User: The target is a DUF5615 domain-containing protein, and the binder is a 66-residue minibinder.

Target sequence: MKFLIDECLSPDLAKLARERGYPESSHVRWLGLAGAKDHVVTRRAVDDGYVLVTHNTADFRELYGREEVHVGLVAFNTAPGLMSLDFQLRLFLLALSELGGEEAWNEVLEITVNAGRVVTIDRFDLPE

Starting binder: SKEEAREAPYWRRTIVYTFVPAAEGGKPGDKPVFKRVETLTWIDEDGNPQEEVTTEYYKTPPILFQ

Co-folded model of the target and the binder:
């Protein structure tokens, strides 16, 4: 399993993934995809077997809904003002824990955090 | 079961963590607890929707709040 960290998130998530046993993990900036459209990022992740990690849930959920086969999408739904580096790292560690070290073909993992400290973790198939 | 759901089409797993004050989850003076509610839904082989709900309480906060 290897992760591709979307541009909206810190490259430190890719470093953390490498430290946690996913040495092929990367960030869109490291692959020369800075400023690339979401469909370009999706194509790279799907073709190269990356689990994409993003804060832009709605756009990528639509794109992944059109893929016949992929190895996973991880999306964070939190207010941008809450997305400090520390919070991003904690969200990603929670995601790694929920995945359990296994690729989940055609699955989406969404983590939502509201202001009331309610954390919702959704895992579901996409496409259905 | 989790195995049954994972093999079924159109499965979904939702886990909600909430912070439960001591008055709701324990004795006065106890540390607050974290409530974990897992809802597992799927469509079985007969086309019927299924649901399992599991509730657990933890004294240690989830990693997000550590």
């Amino acid at each position: 399993m290897k992760f591709l960290i979307d541009e909206c998130l810190s490259p430190d998530l890719a470093k953390l993934a490498r430290e946690r046993g996913y040495p092929e993990s990367s960030h869109v900036r490291w692959l020369g995809l800075a400023g690339a459209k979401d469909h370009v990022v999706t194509r790279r992740a799907v073709d190269d077997g990356y689990v994409l990690v993003t804060h832009n849930t709605a756009d990528f959920r639509e794109l992944y809904g059109r893929e016949e086969v992929h190895v996973g999408l991880v999306a964070f739904n939190t207010a941008p003002g809450l997305m400090s580096l520390d919070f991003q790292l904690r969200l990603f560690l929670l995601a790694l824990s929920e995945l359990g070290g296994e690729e989940a073909w055609n699955e989406v993992l969404e983590i939502t955090v509201n202001a009331g400290r309610v954390v919702t973790i959704d895992r579901f198939d996409l496409p259905e | 079961s989790k195995e049954e759901a994972r093999e079924a089409p159109y499965w979904r797993r939702t886990i909600v963590y909430t912070f439960v004050p001591a008055a709701e989850g324990g004795k006065p003076g106890d540390k607050p607890v974290f409530k974990r509610v897992e809802t597992l839904t799927w469509i079985d082989e007969d086309g019927n929707p299924q649901e399992e709900v599991t509730t657990e309480y933890y004294k240690t906060p989830p990693i997000l709040f550590q």

How does this design sit on the target?

Expert: All structures and binding effects here are predicted by computation, not measured in a laboratory. The binder's first strand pairs with a target strand, with backbone hydrogen bonds from binder R13, I15 and Y17 to target R123, I121 and V119. Binder W11, R12 and T14 add side-chain contacts along target D122 to D125. In the binder's C-terminal loop, I63 and L64 lie against a target helix, while F65 rests on target R117 and V119. Any residue numbered above 66 belongs to the target.

User: Binder L64 touches target F87, R90, L91 and V119. What does L64V do?

Expert: Predicted binding is improved, so this mutant becomes the incumbent, the best design so far and the base for further mutations. Valine keeps the helix contacts but lets go of V119, and binder W11 gains target F124. The smaller side chain may let the loop settle more comfortably against the helix.

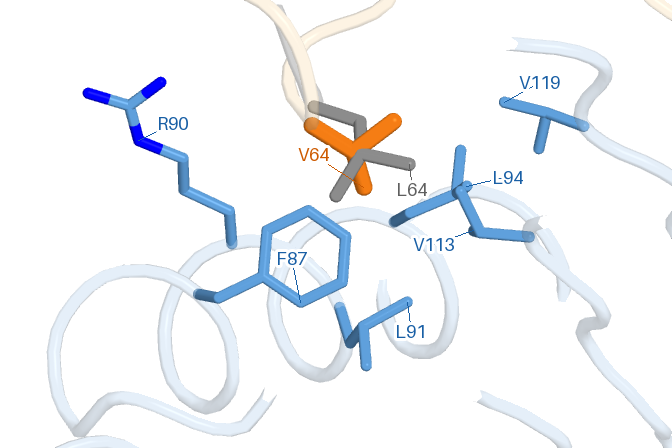
L64V is shown with the old side chain in gray, the new one in orange, and target residues including F87, R90, L91 and V119 in blue. Only one of the repeated predictions is pictured each time, with dashes for its possible hydrogen bonds; the text counts only contacts that most of the models share.

User: What about R6F with V64W? Binder R6 forms a salt bridge with target E107, close to R123, and V64 sits on F87, R90 and L91.

Expert: The pair reduces predicted binding, and the mutant cannot be placed reliably on the target. The lost charge or the bulk of tryptophan could be responsible, but their effects cannot be separated.

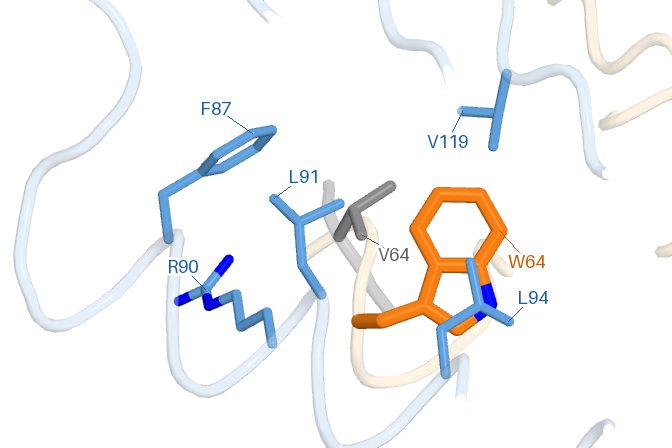
V64W is overlaid on the earlier design's pose beside target F87, R90, L91 and L94.

User: Binder F19 has no lasting contact with the target. How does F19E fare?

Expert: It improves predicted binding and joins L64V in the incumbent. Glutamate only grazes target R117, so the benefit may come from general attraction to that positive charge, or from replacing an unused hydrophobic group.

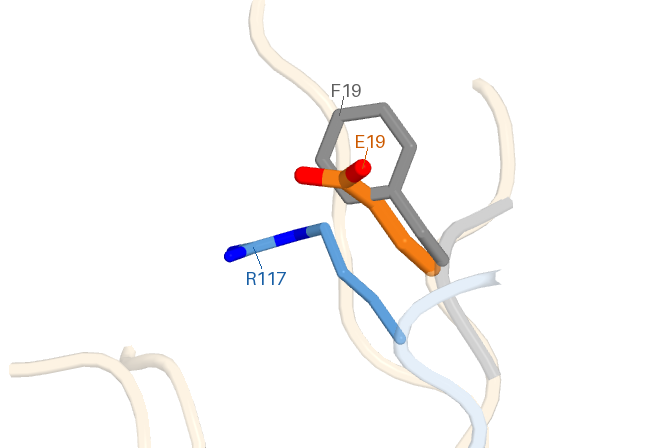
F19E appears with target R117.

User: And if E19R reverses that charge at the edge of target R117?

Expert: Predicted binding is greatly reduced, and E19 stays. Arginine finds no stable partner, while binder I63 loses target L94 and binder F65 loses V113. Repulsion from R117 may unsettle the loop, consistent with glutamate's advantage here.

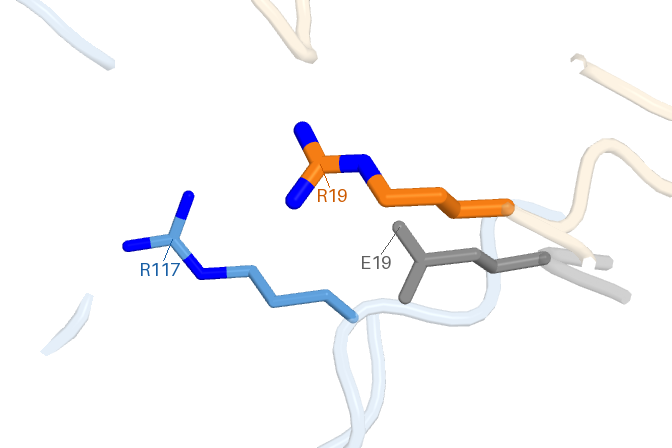
E19R is drawn alongside target R117.

User: Binder R12 makes a salt bridge to target D122 and leans on F124. What happens with R12I?

Expert: There is a large reduction in predicted binding. Isoleucine still meets F124 but cannot pair with D122, which suggests that hydrophobic contact alone does not replace the salt bridge.

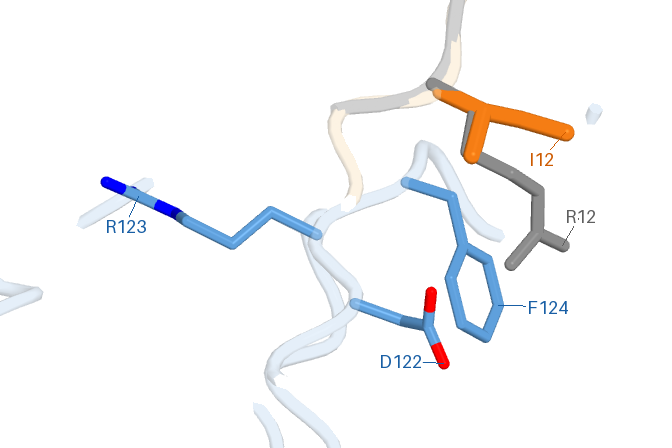
R12I is shown with target D122, R123 and F124.

User: Suppose that same arginine changes through R12W, together with W11V. Binder W11 contacts target E107, R123 and F124 and hydrogen-bonds to D125.

Expert: Predicted binding is reduced. Valine merely brushes R123, and W12 keeps F124 without the D122 bridge. Binder E19 gains a salt bridge to target R117, apparently too little compensation. Either mutation could contribute to the decline, and neither is kept.

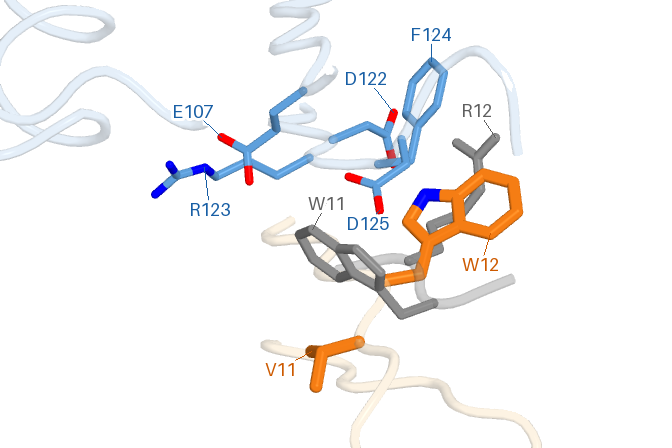
W11V and R12W appear with target E107 and D122 through D125.

User: Binder F65 now lies against target V113, R117 and V119, and Q66 has a backbone hydrogen bond with R90. What do F65L and Q66F do together?

Expert: They leave predicted binding essentially unchanged, so the incumbent stands. Leucine retains only V119, and F66 skims R90 and R117. The thinner contacts do not explain the tie, though leucine may preserve enough hydrophobic character.

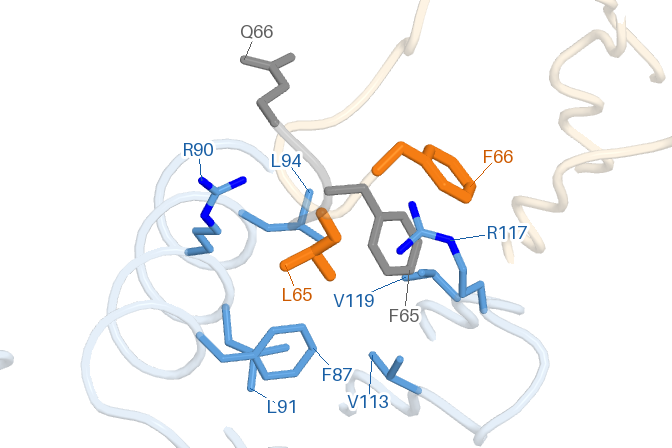
F65L and Q66F are shown among target residues including R90, V113, R117 and V119.

User: What about I63L? Binder I63 rests on target L93 and L94 and has a backbone hydrogen bond with R90.

Expert: Predicted binding is sharply reduced. Leucine keeps R90 and L93 but loses L94. Binder F65 loses target V113 and gains a backbone hydrogen bond with R117, while V64 picks up V119. Isoleucine's branching near the backbone may help shape the loop, although these mixed changes hardly explain so large an effect.

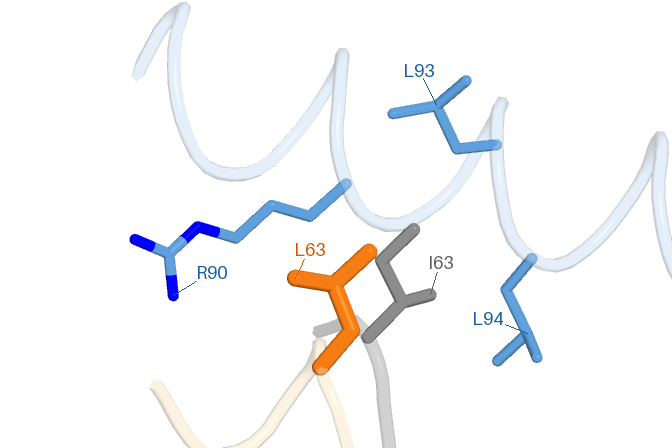
I63L is drawn with target R90, L93 and L94.

User: Binder Y17 pairs with the backbone of target V119 and contacts V119 and I121. What if Y17I comes with F65N, replacing the ring on V113, R117 and V119?

Expert: This mutant has greatly reduced predicted binding and no dependable placement on the target. Removing both aromatic rings probably strips hydrophobic cover from around V119, but the share of each is unknown.

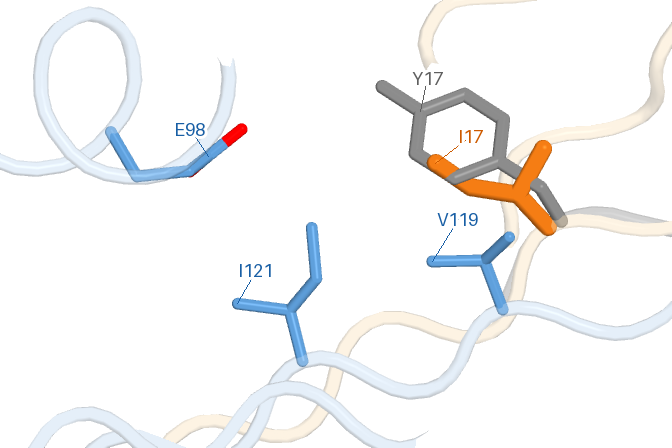
Y17I appears with target E98, V119 and I121.

User: How about R13E with I15H? Binder R13 and I15 pair with the backbones of target R123 and I121, and R13 sits near R123's like charge.

Expert: Predicted binding is about the same, and neither mutation is adopted. Both backbone bonds survive. Binder P62 gains target V119 as Y17 loses its packing there, and I63 trades L93 and its R90 hydrogen bond for packing against F87 and R90. Any relief from charge repulsion may be offset by the other changes.

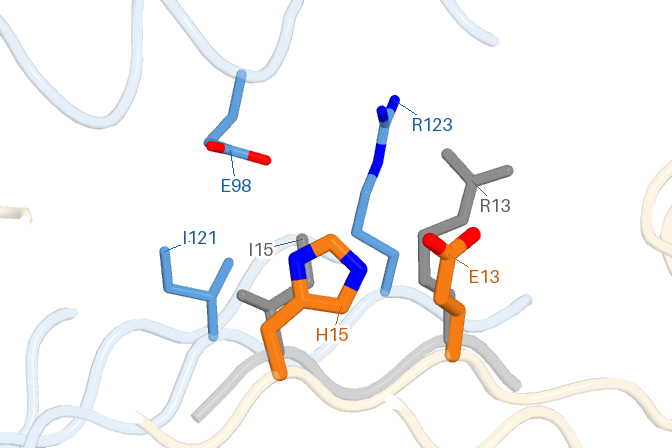
R13E and I15H are shown with target E98, I121 and R123.

User: Binder T18 is in only light contact with target V118. What does T18S do?

Expert: It reduces predicted binding. Serine touches V118 just as lightly, so the contacts offer no explanation. Threonine's greater preference for strands is one possibility.

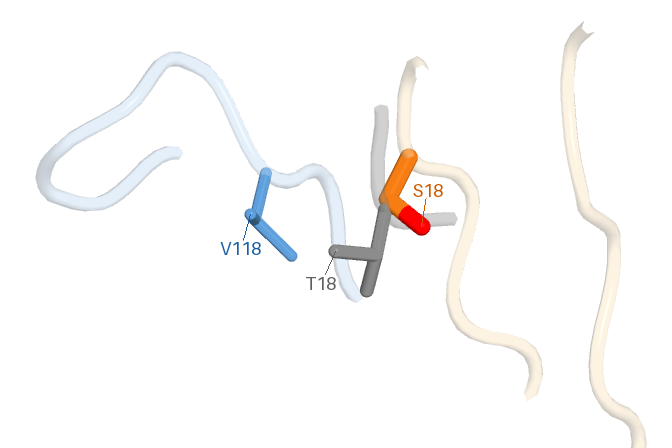
T18S is drawn beside target V118.

User: And I15K, where the binder's isoleucine has just its backbone bond to target I121?

Expert: Predicted binding is effectively unchanged, so I15 remains. Lysine preserves the backbone bond and adds a salt bridge to target E98. The new attraction may only repay the cost of ordering a flexible side chain and displacing water.

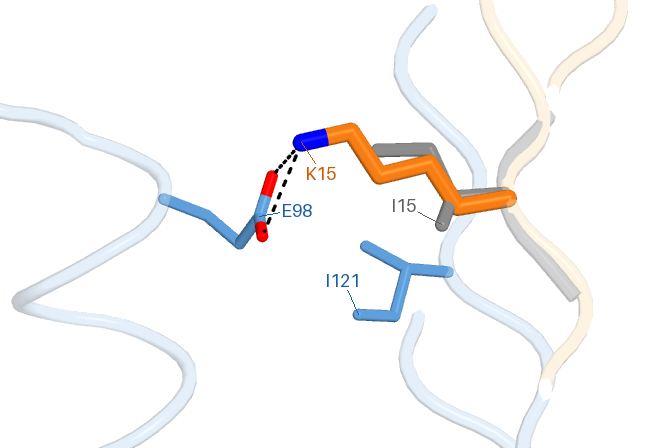
I15K appears with target E98 and I121.

User: What comes of Y17F with V64L? Binder Y17 covers target V119 and I121, and V64 currently contacts F87, R90, L91 and L94.

Expert: Together they strongly reduce predicted binding. F17 keeps its backbone bond and I121 but no longer packs against V119. L64 adds V119 to its helix contacts, binder I63 gains packing on R90, and F65 loses V113. Leucine may crowd the loop, in line with the L64V result, though the missing tyrosine hydroxyl could also matter.

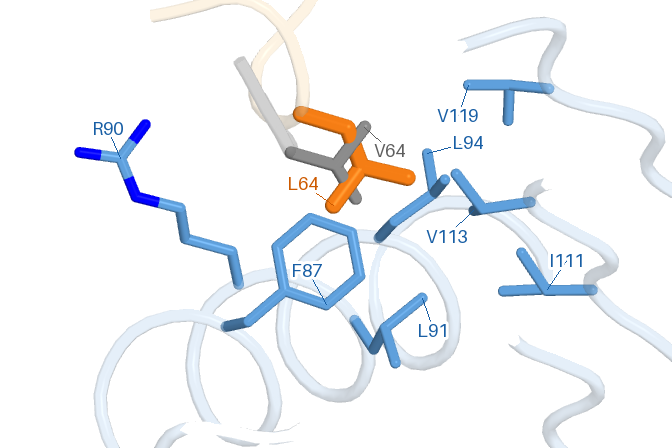
V64L is shown among target residues including F87, R90, L91, L94 and V119.

User: What does F65S do alone, at the binder position touching target V113, R117 and V119?

Expert: Predicted binding is reduced by a wide margin. Serine gives up those contacts and barely reaches R90, while binder V64 loses its packing on R90. Since leucine is tolerated in one pair and asparagine is part of another that fares badly, position 65 appears to need a sizeable hydrophobic group.

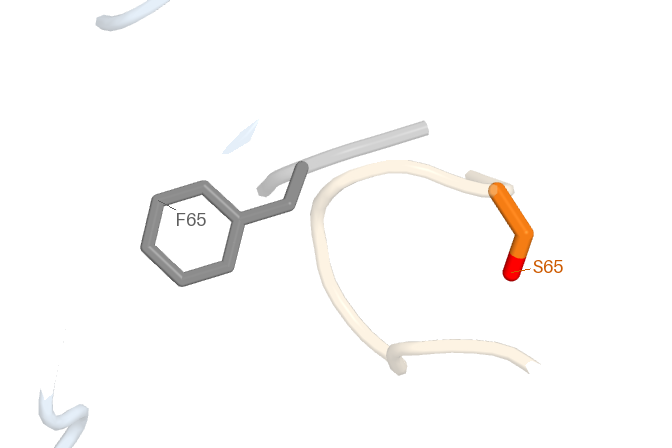
F65S is shown with the old binder overlaid on the new pose and no target residue near enough to draw.

User: Binder T14 hydrogen-bonds to target D122. How does T14Y compare?

Expert: With tyrosine, predicted binding is reduced. The ring lies on T120 and D122 without the hydrogen bond, and binder W11 loses both its bond and its packing with D125. A small polar side chain seems to suit this spot better.

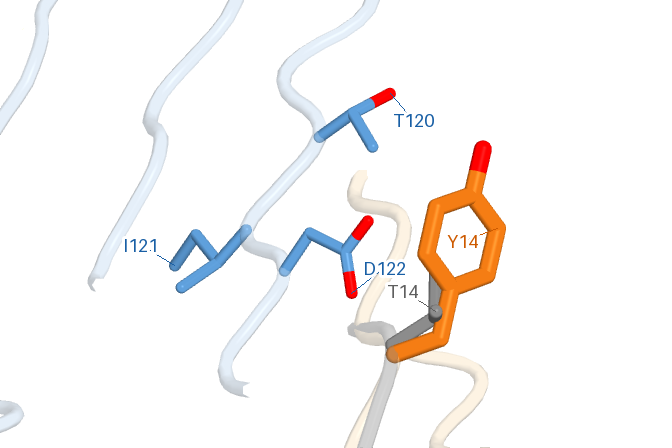
T14Y appears with target T120, I121 and D122.

User: What about R13E with F34W? Binder R13 is still backbone-paired with target R123 and near its charge, while F34, on the second strand, has no persistent target contact.

Expert: Predicted binding is improved, and both mutations enter the incumbent. E13 keeps the backbone bond, and W34 lightly touches target R117. The loop shifts too: binder P62 meets V119, and I63 packs against F87 and R90, giving up L93, L94 and its R90 hydrogen bond. Removing repulsion at R123 plausibly helps, but R13E brings no gain alongside I15H, so it cannot take the credit alone.

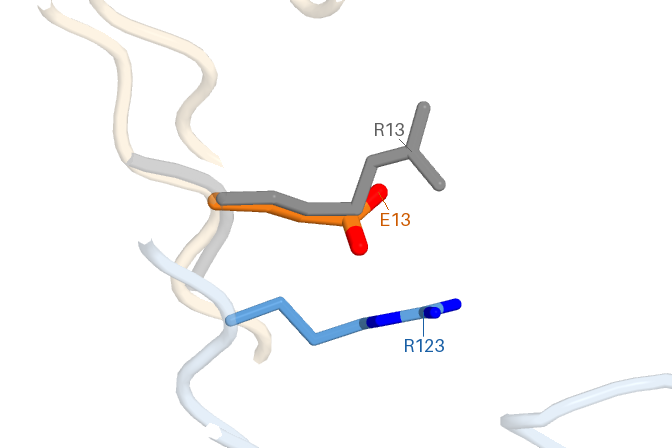
R13E is drawn with target R123.

User: In this incumbent, binder V64 touches target R90 and shares a backbone hydrogen bond with it. What does V64D do?

Expert: Predicted binding is about level, and valine stays. Aspartate keeps both interactions. With the loop rearranged, position 64 no longer lies on F87 and L91, which probably explains why it tolerates a charge.

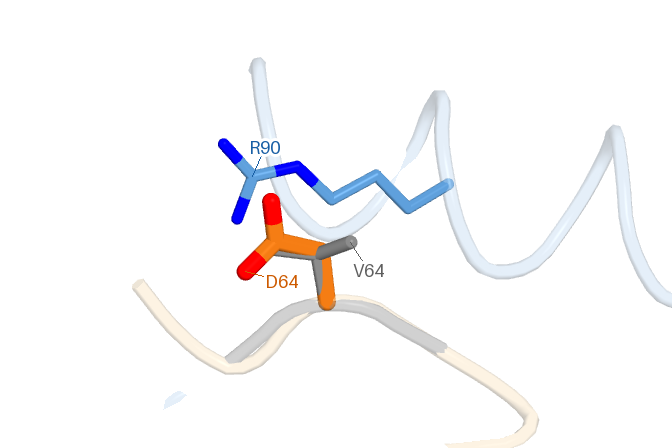
V64D is shown beside target R90.

User: And R6K with W34Q? Binder R6 bridges to target E107 near R123, and W34 brushes R117.

Expert: The combination reduces predicted binding. Lysine keeps the salt bridge and remains near R123, whereas glutamine makes no consistent target contact. Binder P62 and I63 gain L94, and T14 loses packing on D122. Losing the tryptophan may matter, but a cost from lysine cannot be excluded.

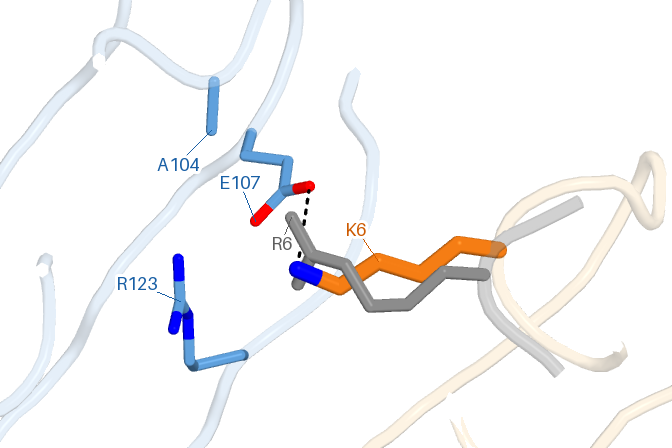
R6K appears with target A104, E107 and R123.

User: Which design is best overall, and what does this target want from a binder?

Expert: The best carries R13E, F19E, F34W and L64V. Its predicted binding is greatly improved over the start, and its interface is modelled with confidence.

Final binder: SKEEAREAPYWRETIVYTEVPAAEGGKPGDKPVWKRVETLTWIDEDGNPQEEVTTEYYKTPPIVFQ

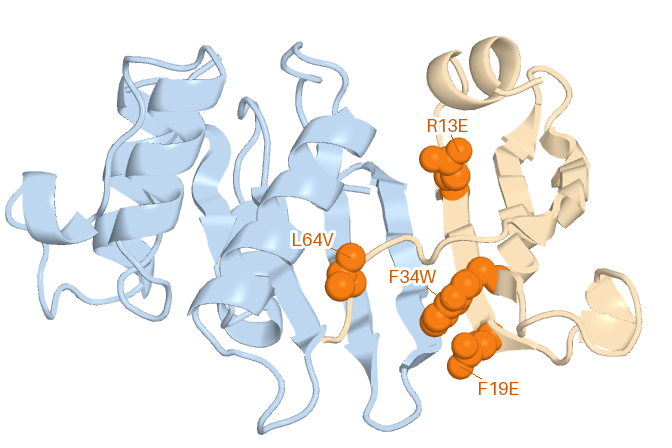
The whole final complex shows the target in pale blue, the binder in pale orange, and side chains that differ from the start as orange spheres.

The predictions favor a binder strand whose positions 13, 15 and 17 pair with the backbone of target R123, I121 and V119. Along it, they favor a positive R12 and a small hydrogen-bonding T14 at target D122, threonine at 18, and an acidic residue at 19 near target R117. The aromatic W11, Y17 and W34, the acidic E13 and the R6 bridge to target E107 also belong to the best design, though their support comes only from paired mutations.

In the binder's loop, the predictions favor isoleucine at 63 against the target helix, a compact residue at 64, and a large hydrophobic side chain at 65 over target V113 and V119. Position 15 is more permissive, and an extra salt bridge there brings no clear predicted gain. The changes they argue against are removing the charge at 12, placing a positive charge at 19, adding bulk at 14 or 64, substituting leucine at 63, and making 65 small and polar.